Biochemist: The target is a bacterial peptidase A2 domain-containing protein. What is its binding site like?

Structural biologist: It combines exposed strands, neighboring loops and a short helix, with hydrophobic side chains bordered by charges. All structures and binding outcomes here are computational estimates, not measurements.

Biochemist: The target sequence is MKVRLKDGLPYVEVSLTYRGRQITFENVLLDTGSDGAIFSADRVLAIGLHLEPNDFIHRIRGIGGAEFVFTKPLDRLTLGPLSVTDFEIEVGAMDYGVDMDGIVGMDFMLQVGAKIDLAQLEIY

The starting design, an 82-residue minibinder, is NISRSALSSRLEMLAREAREAGISPEEIERILRRLNEGASFEEIIAEIERLIAEYAGNPQILQLLFRFMNIVARLEEEERRQ

Computed backbone of the complex, before any changes:
């Protein structure tokens, strides 16, 4: 899959499947400095993903400072040819002053054995 | 960096939305009053978590309460910087 540079940072297209509903986000940051994946609380509402009473809420330190997030299990997370079922994400406000849909971190990349070719701007 | 006054105004707007969505007016007023009287941020967050459990059947209310928690977290960070 092609990696797009925006302001010097790598962005990819990612699809989320949650309880049988799917959405595709075009502006997802690849971040090897992040342990996990996080997506916009406002944007994932489109597939019915929202806070529920049994969700685990905790604090993280994000780009914009400390924030609360909740965790959700996805049916599937797909990044081009790379896919994982039963994948846990975090959901937060993501009010960082940058237009992004989410972040994919090291947990996904390690689990799928991702390879990033920075010379060709590809992830496979 | 957002001022404490601006964050308090955002809390008042969210509190109004939450009351319109069906949260008890008394519970919202208590949280705002305790925050204004200097209750610890941990105590305020614990009260919001209790409301999340109470309104478990209403996703709109839960999303508003989640935003509430995050504004309180921002107030805590701003106070710690000063």
């Amino acid at each position: 899959m092609k990696v797009r540079l925006k302001d010097g940072l790598p962005y990819v297209e990612v699809s989320l499947t949650y309880r049988g509903r799917q959405i595709t986000f075009e502006n997802v940051l690849l971040d090897t400095g992040s342990d996990g994946a996080i997506f916009s609380a406002d944007r994932v509402l489109a597939i019915g993903l929202h806070l529920e009473p049994n969700d685990f809420i905790h604090r993280i330190r994000g780009i914009g400072g400390a924030e609360f997030v909740f965790t959700k299990p996805l049916d599937r997370l797909t990044l081009g040819p790379l896919s994982v079922t039963d994948f846990e994400i975090e959901v937060g406000a993501m009010d960082y002053g940058v237009d992004m849909d989410g972040i994919v971190g090291m947990d996904f990349m390690l689990q799928v054995g991702a390879k990033i070719d920075l010379a060709q701007l590809e992830i496979y | 960096n957002i001022s404490r006054s601006a964050l308090s105004s955002r809390l008042e707007m969210l509190a109004r939305e939450a009351r319109e969505a069906g949260i008890s007016p008394e519970e919202i007023e208590r949280i705002l009053r305790r925050l204004n009287e200097g209750a610890s941020f941990e105590e305020i967050i614990a009260e919001i978590e209790r409301l999340i459990a109470e309104y478990a059947g209403n996703p709109q209310i839960l999303q508003l309460l989640f935003r509430f928690m995050n504004i309180v977290a921002r107030l805590e960070e701003e106070e710690r910087r000063q």

How do they meet?

Structural biologist: Mainly through the binder's fourth helix. Its F66 lies against target L51, F68, V69, F70 and G92, while its N70 hydrogen-bonds to the backbone of target F68. Binder R67 and E76 form salt bridges with target D42 and R59, respectively.

Biochemist: What happens with Q63N/F66M/E77V in the binder?

Structural biologist: Predicted affinity is essentially unchanged, so the starting design remains the baseline, our best so far. N63 gains hydrogen bonds to target A41 and D42, but M66 keeps only F68 and V69 of the patch phenylalanine covers, and V77 loses a hydrogen bond to the target's A66 backbone. Gains and losses may cancel.

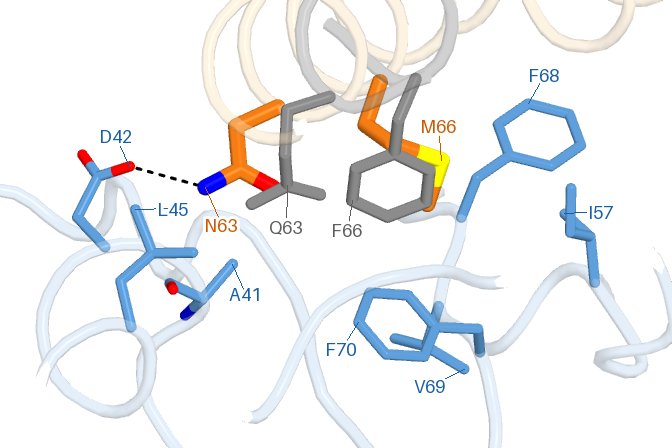
Binder F66M and Q63N near target A41, D42, F68 and V69, with old side chains gray, new ones orange and target residues blue. Each close-up shows one of several predicted models, with close polar atoms joined by dashes; the text counts only contacts that most of the models share.

Biochemist: And I52T/N70P/E76A?

Structural biologist: This candidate underperforms badly in silico, with no reliable binding pose. Proline cannot supply N70's hydrogen bond and tends to distort helices, while alanine cannot replace E76's salt bridge. Either could matter, as could the polar threonine at 52.

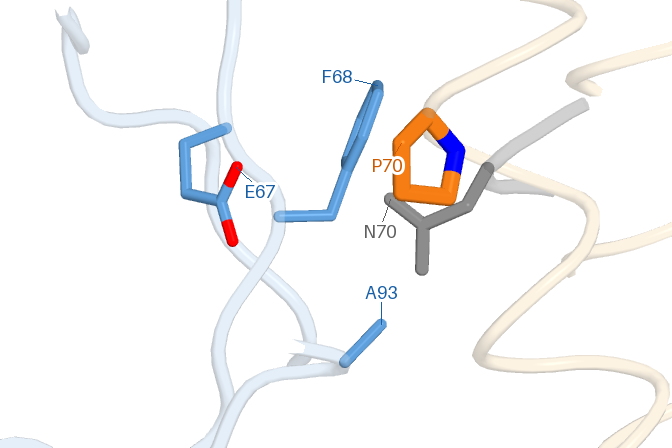
Binder N70P beside target E67, F68 and A93.

Biochemist: What about E49L/A56G/P59Y?

Structural biologist: It is predicted to improve binding and becomes the baseline. Y59, in the fourth helix, rests against target H50 as proline does, but offers an aromatic face. L49, in the third helix, grazes target I57, where glutamate has no stable contact, and loop residue G56 loosens contact with target P53. Tyrosine may suit H50 better, though no substitution can be credited separately.

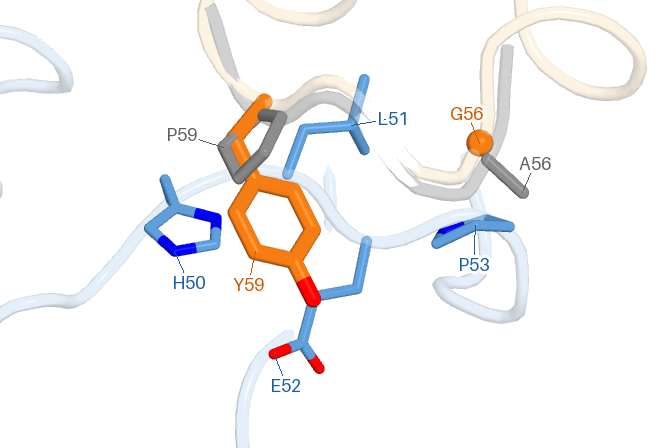
Binder P59Y and A56G with target H50, L51, E52 and P53.

Biochemist: How does Y59R/N70Q compare?

Structural biologist: Predicted affinity falls. R59 adds a hydrogen bond to target H50, and Q70 keeps the bond to the F68 backbone while reaching target E67 and A93. These contacts don't explain the decline.

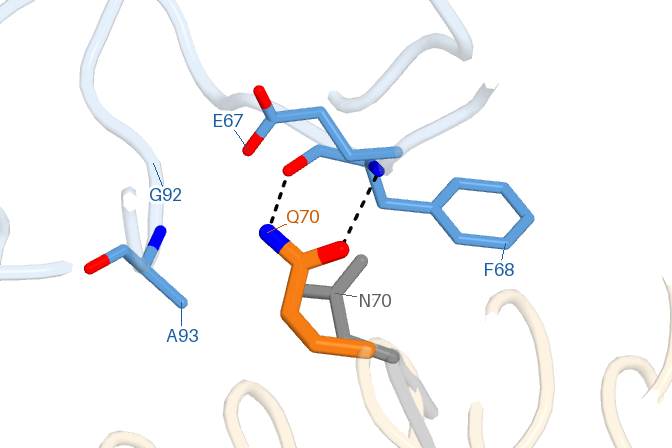
Binder N70Q among target E67, F68, G92 and A93.

Biochemist: And Q63Y/F66H/N70Q?

Structural biologist: It is predicted to impair binding severely, and no convincing pose emerges. Histidine puts a polar ring where binder F66 meets a hydrophobic patch, a plausible cost. Bulky Y63 or the longer Q70 could also contribute.

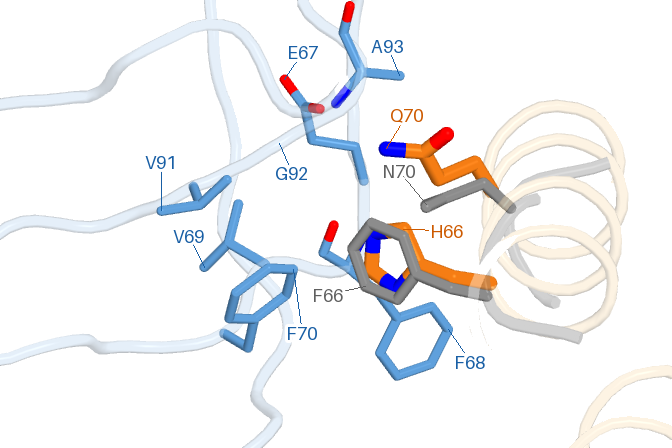
Binder F66H and N70Q, laid onto the baseline pose, near target F68, V69, F70 and G92.

Biochemist: What does L49M do?

Structural biologist: Predicted affinity holds steady, so leucine stays. Methionine makes fuller contact with target I57, apparently without benefit.

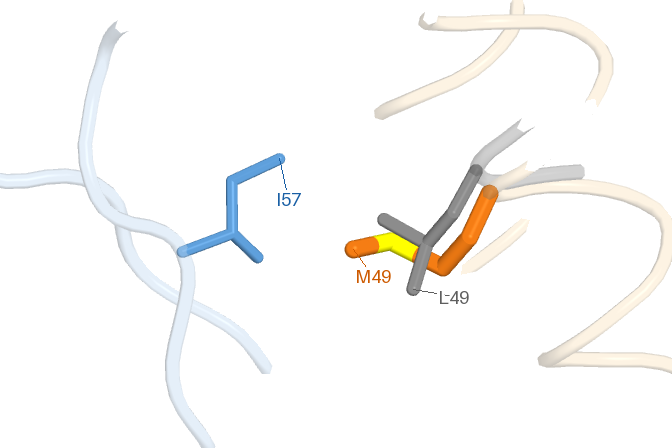
Binder L49M beside target I57.

Biochemist: How about I52F/N70E?

Structural biologist: Predicted affinity drops sharply, with no dependable pose. Binder I52 touches target L51, and phenylalanine may be too bulky there. Glutamate at 70 also lacks the amide that lets asparagine donate a hydrogen bond to the target backbone. The two effects can't be separated.

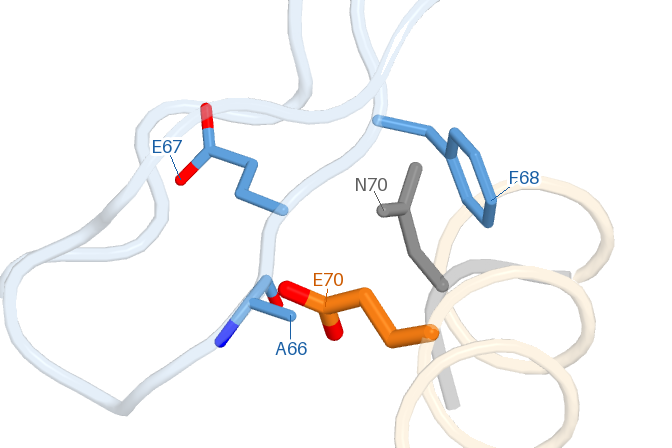
Binder N70E near target A66, E67 and F68.

Biochemist: What about Q63H?

Structural biologist: It outperforms the baseline in silico and is carried forward. Glutamine only skims the target's short helix, whereas histidine settles against A41, D42 and L45 and hydrogen-bonds to D42. Binder F66 also reaches target A41, and binder R67 gains target A93 and D95. A ring that both fills space and donates a hydrogen bond seems to suit this partly hydrophobic, partly acidic spot.

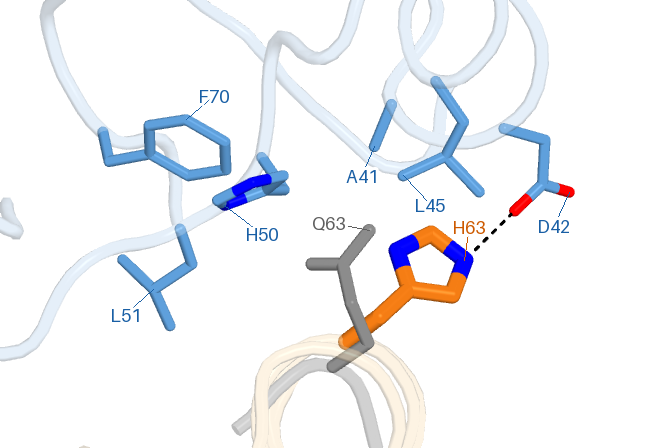
Binder Q63H with target A41, D42, L45 and their neighbors.

Biochemist: And M69L?

Structural biologist: That substitution is predicted to impair binding. Both side chains touch target F68; elsewhere, binder L49 and I52 gain target I57, while binder R67 loses target A93. The contacts give no clear explanation, though flexible methionine may fit the ring better than branched leucine.

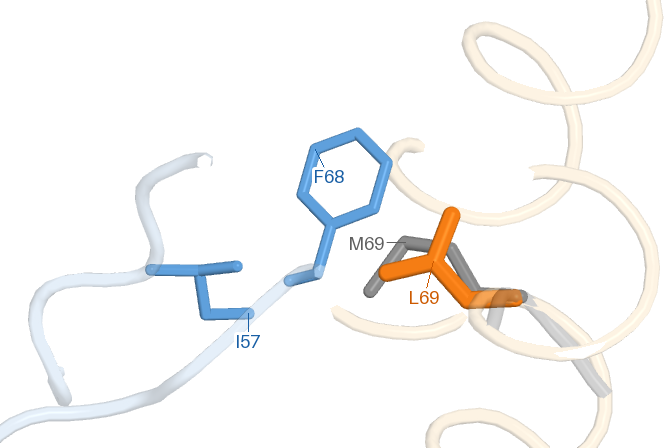
Binder M69L with target I57 and F68.

Biochemist: Does E54K change anything?

Structural biologist: Predicted affinity hardly moves, and the baseline stands. Neither residue at this third-helix position makes a lasting target contact, which probably explains why charge reversal is tolerated.

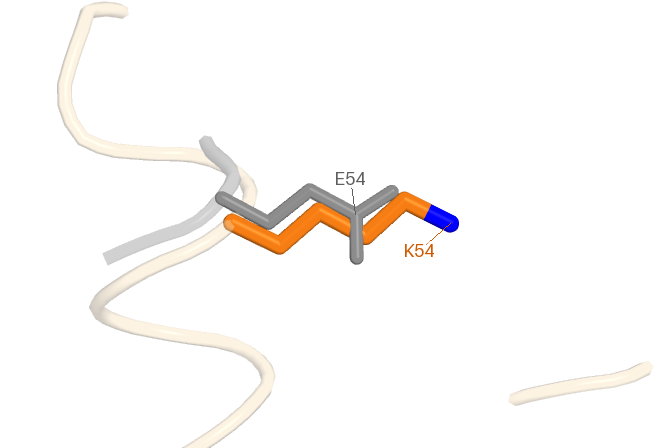
Binder E54K, with no target residue close enough to draw.

Biochemist: What of Y59M/M69Q/N70A?

Structural biologist: In silico it underperforms by a wide margin and has no trustworthy pose. It removes the ring beside target H50, puts a polar group against target F68, and deletes the amide that bonds to F68's backbone. The blame could be shared.

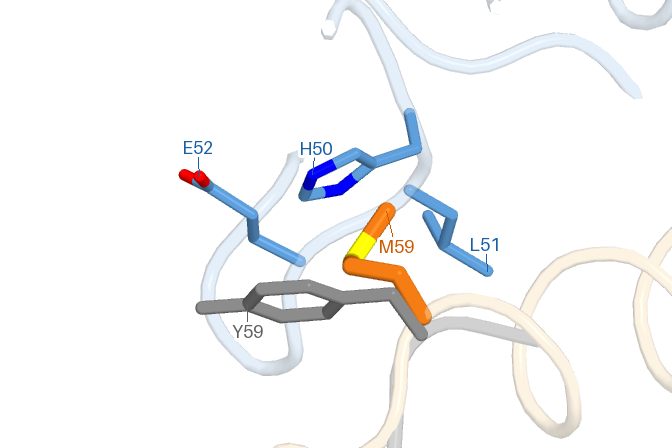
Binder Y59M, laid onto the baseline pose, near target H50, L51 and E52.

Biochemist: And E77D?

Structural biologist: It performs on a par with the baseline in silico and isn't kept. Aspartate hydrogen-bonds to the backbone of target A66, which glutamate only brushes. A bond at this edge of the interface seems to add little.

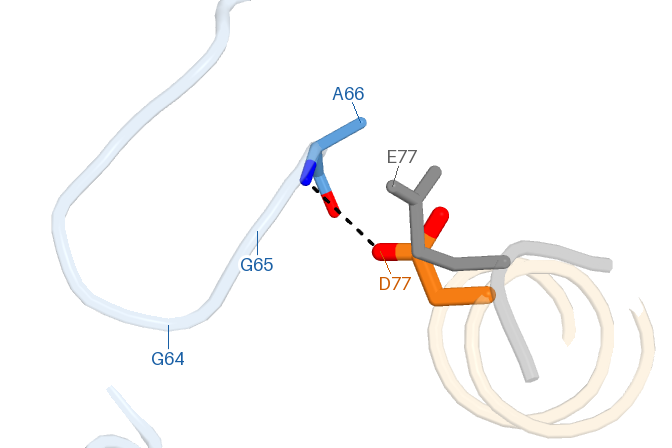
Binder E77D beside target G64, G65 and A66.

Biochemist: How does R10K/M69L fare?

Structural biologist: Predicted affinity declines. K10, in the first helix, loses arginine's salt bridge to target D95, and binder R67 loses its bridges to D42 and D95. L69 still touches target F68. Since M69L also underperforms alone, we can't say that R10K adds a penalty.

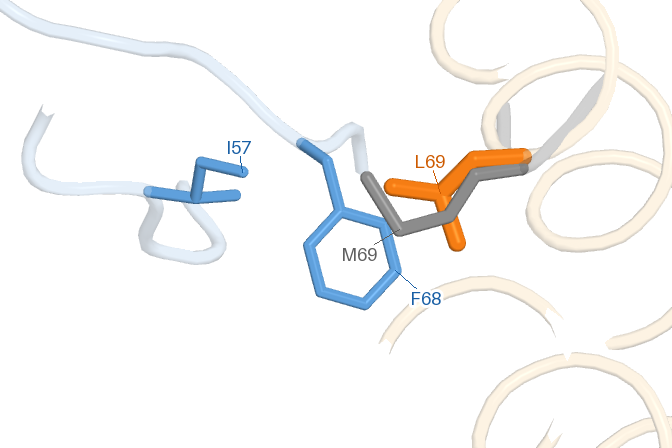
Binder M69L near target I57 and F68.

Biochemist: What about L62M/R67K?

Structural biologist: Predicted affinity rises, making this the baseline. M62 lies along target L51, E52 and P53, just as leucine does. K67 keeps the salt bridge to target D42 but gives up A93 and D95. Binder L49 gains target I57, while binder I52 loses target L51. Methionine may conform better to that loop, but the contacts don't establish why the pair helps.

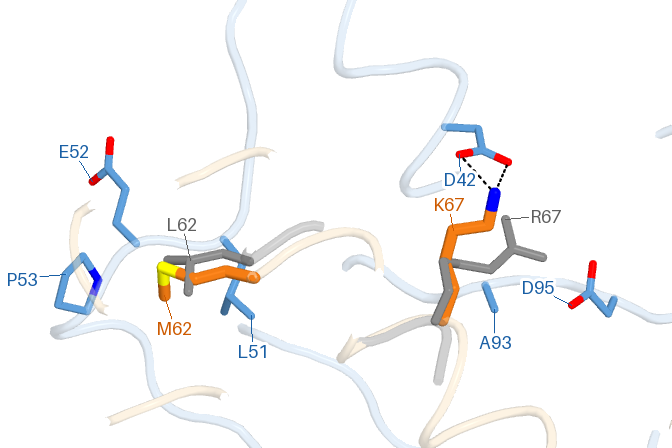
Binder L62M and R67K with target D42, L51, E52, P53, A93 and D95.

Biochemist: And R74Q?

Structural biologist: Binding is predicted to stay about the same, so arginine remains. Both residues hydrogen-bond to the backbone of target D95, suggesting that this contact needs no charge.

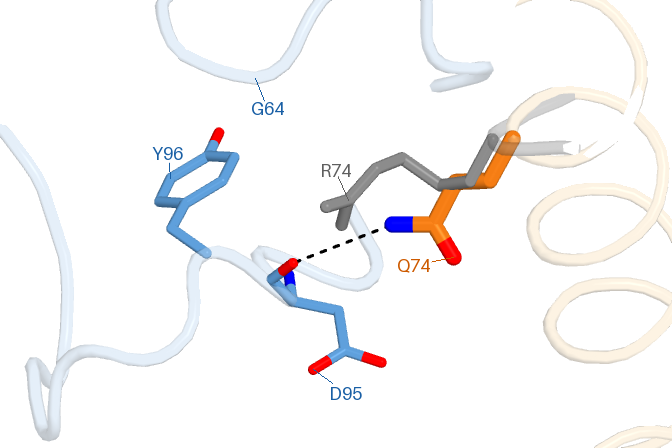
Binder R74Q near target G64, D95 and Y96.

Biochemist: What does K67H do?

Structural biologist: It roughly matches the baseline in silico, and lysine stays. Histidine trades the salt bridge with target D42 for a hydrogen bond and touches target A93, apparently an even exchange.

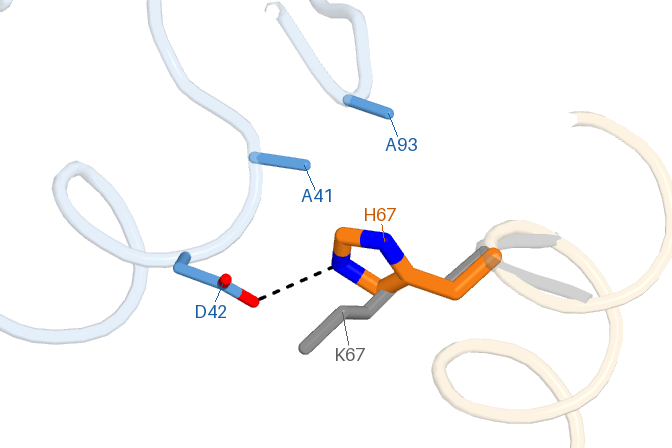
Binder K67H with target A41, D42 and A93.

Biochemist: Which design is best overall?

Structural biologist: The one carrying E49L/A56G/P59Y/L62M/Q63H/R67K. It far outperforms the starting design in silico, with a confidently predicted interface.

Its sequence is NISRSALSSRLEMLAREAREAGISPEEIERILRRLNEGASFEEIIAEILRLIAEYGGNYQIMHLLFKFMNIVARLEEEERRQ

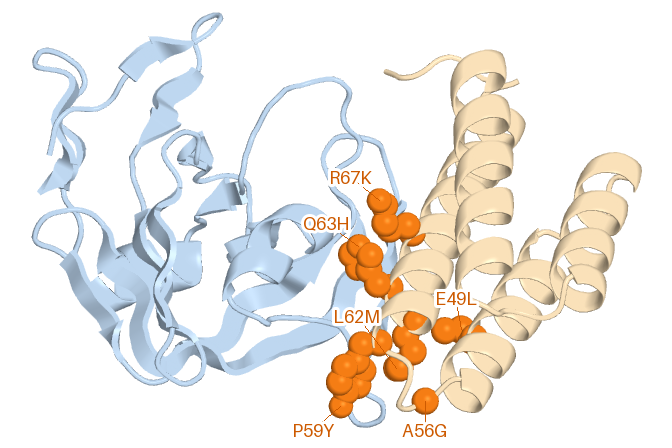
The final complex, with the target pale blue, the binder pale orange and side chains that differ from the start as orange spheres.

Biochemist: So what does this target want from a binder?

Structural biologist: The predictions favor a helix that covers the hydrophobic strands around target F68. On the binder, that means a large nonpolar residue at 66, methionine over leucine at 69, and I45 and A73 alongside. Asparagine at 70 bonds to the target backbone; every candidate replacing it underperforms, although always with other substitutions present.

Near target D42, they favor histidine at binder 63 and a hydrogen-bond donor such as lysine or histidine at 67. Binder Y59 and M62 cover the target loop from H50 to P53, and L49 meets target I57, though their benefits appear only in combinations. Binder positions 54, 74 and 77 tolerate the changes tried.

The predictions argue against proline or an acid at 70 and polar replacements at 66 or 69, with the caveat that these come from combined substitutions. Extra contacts alone are no guarantee of higher predicted affinity.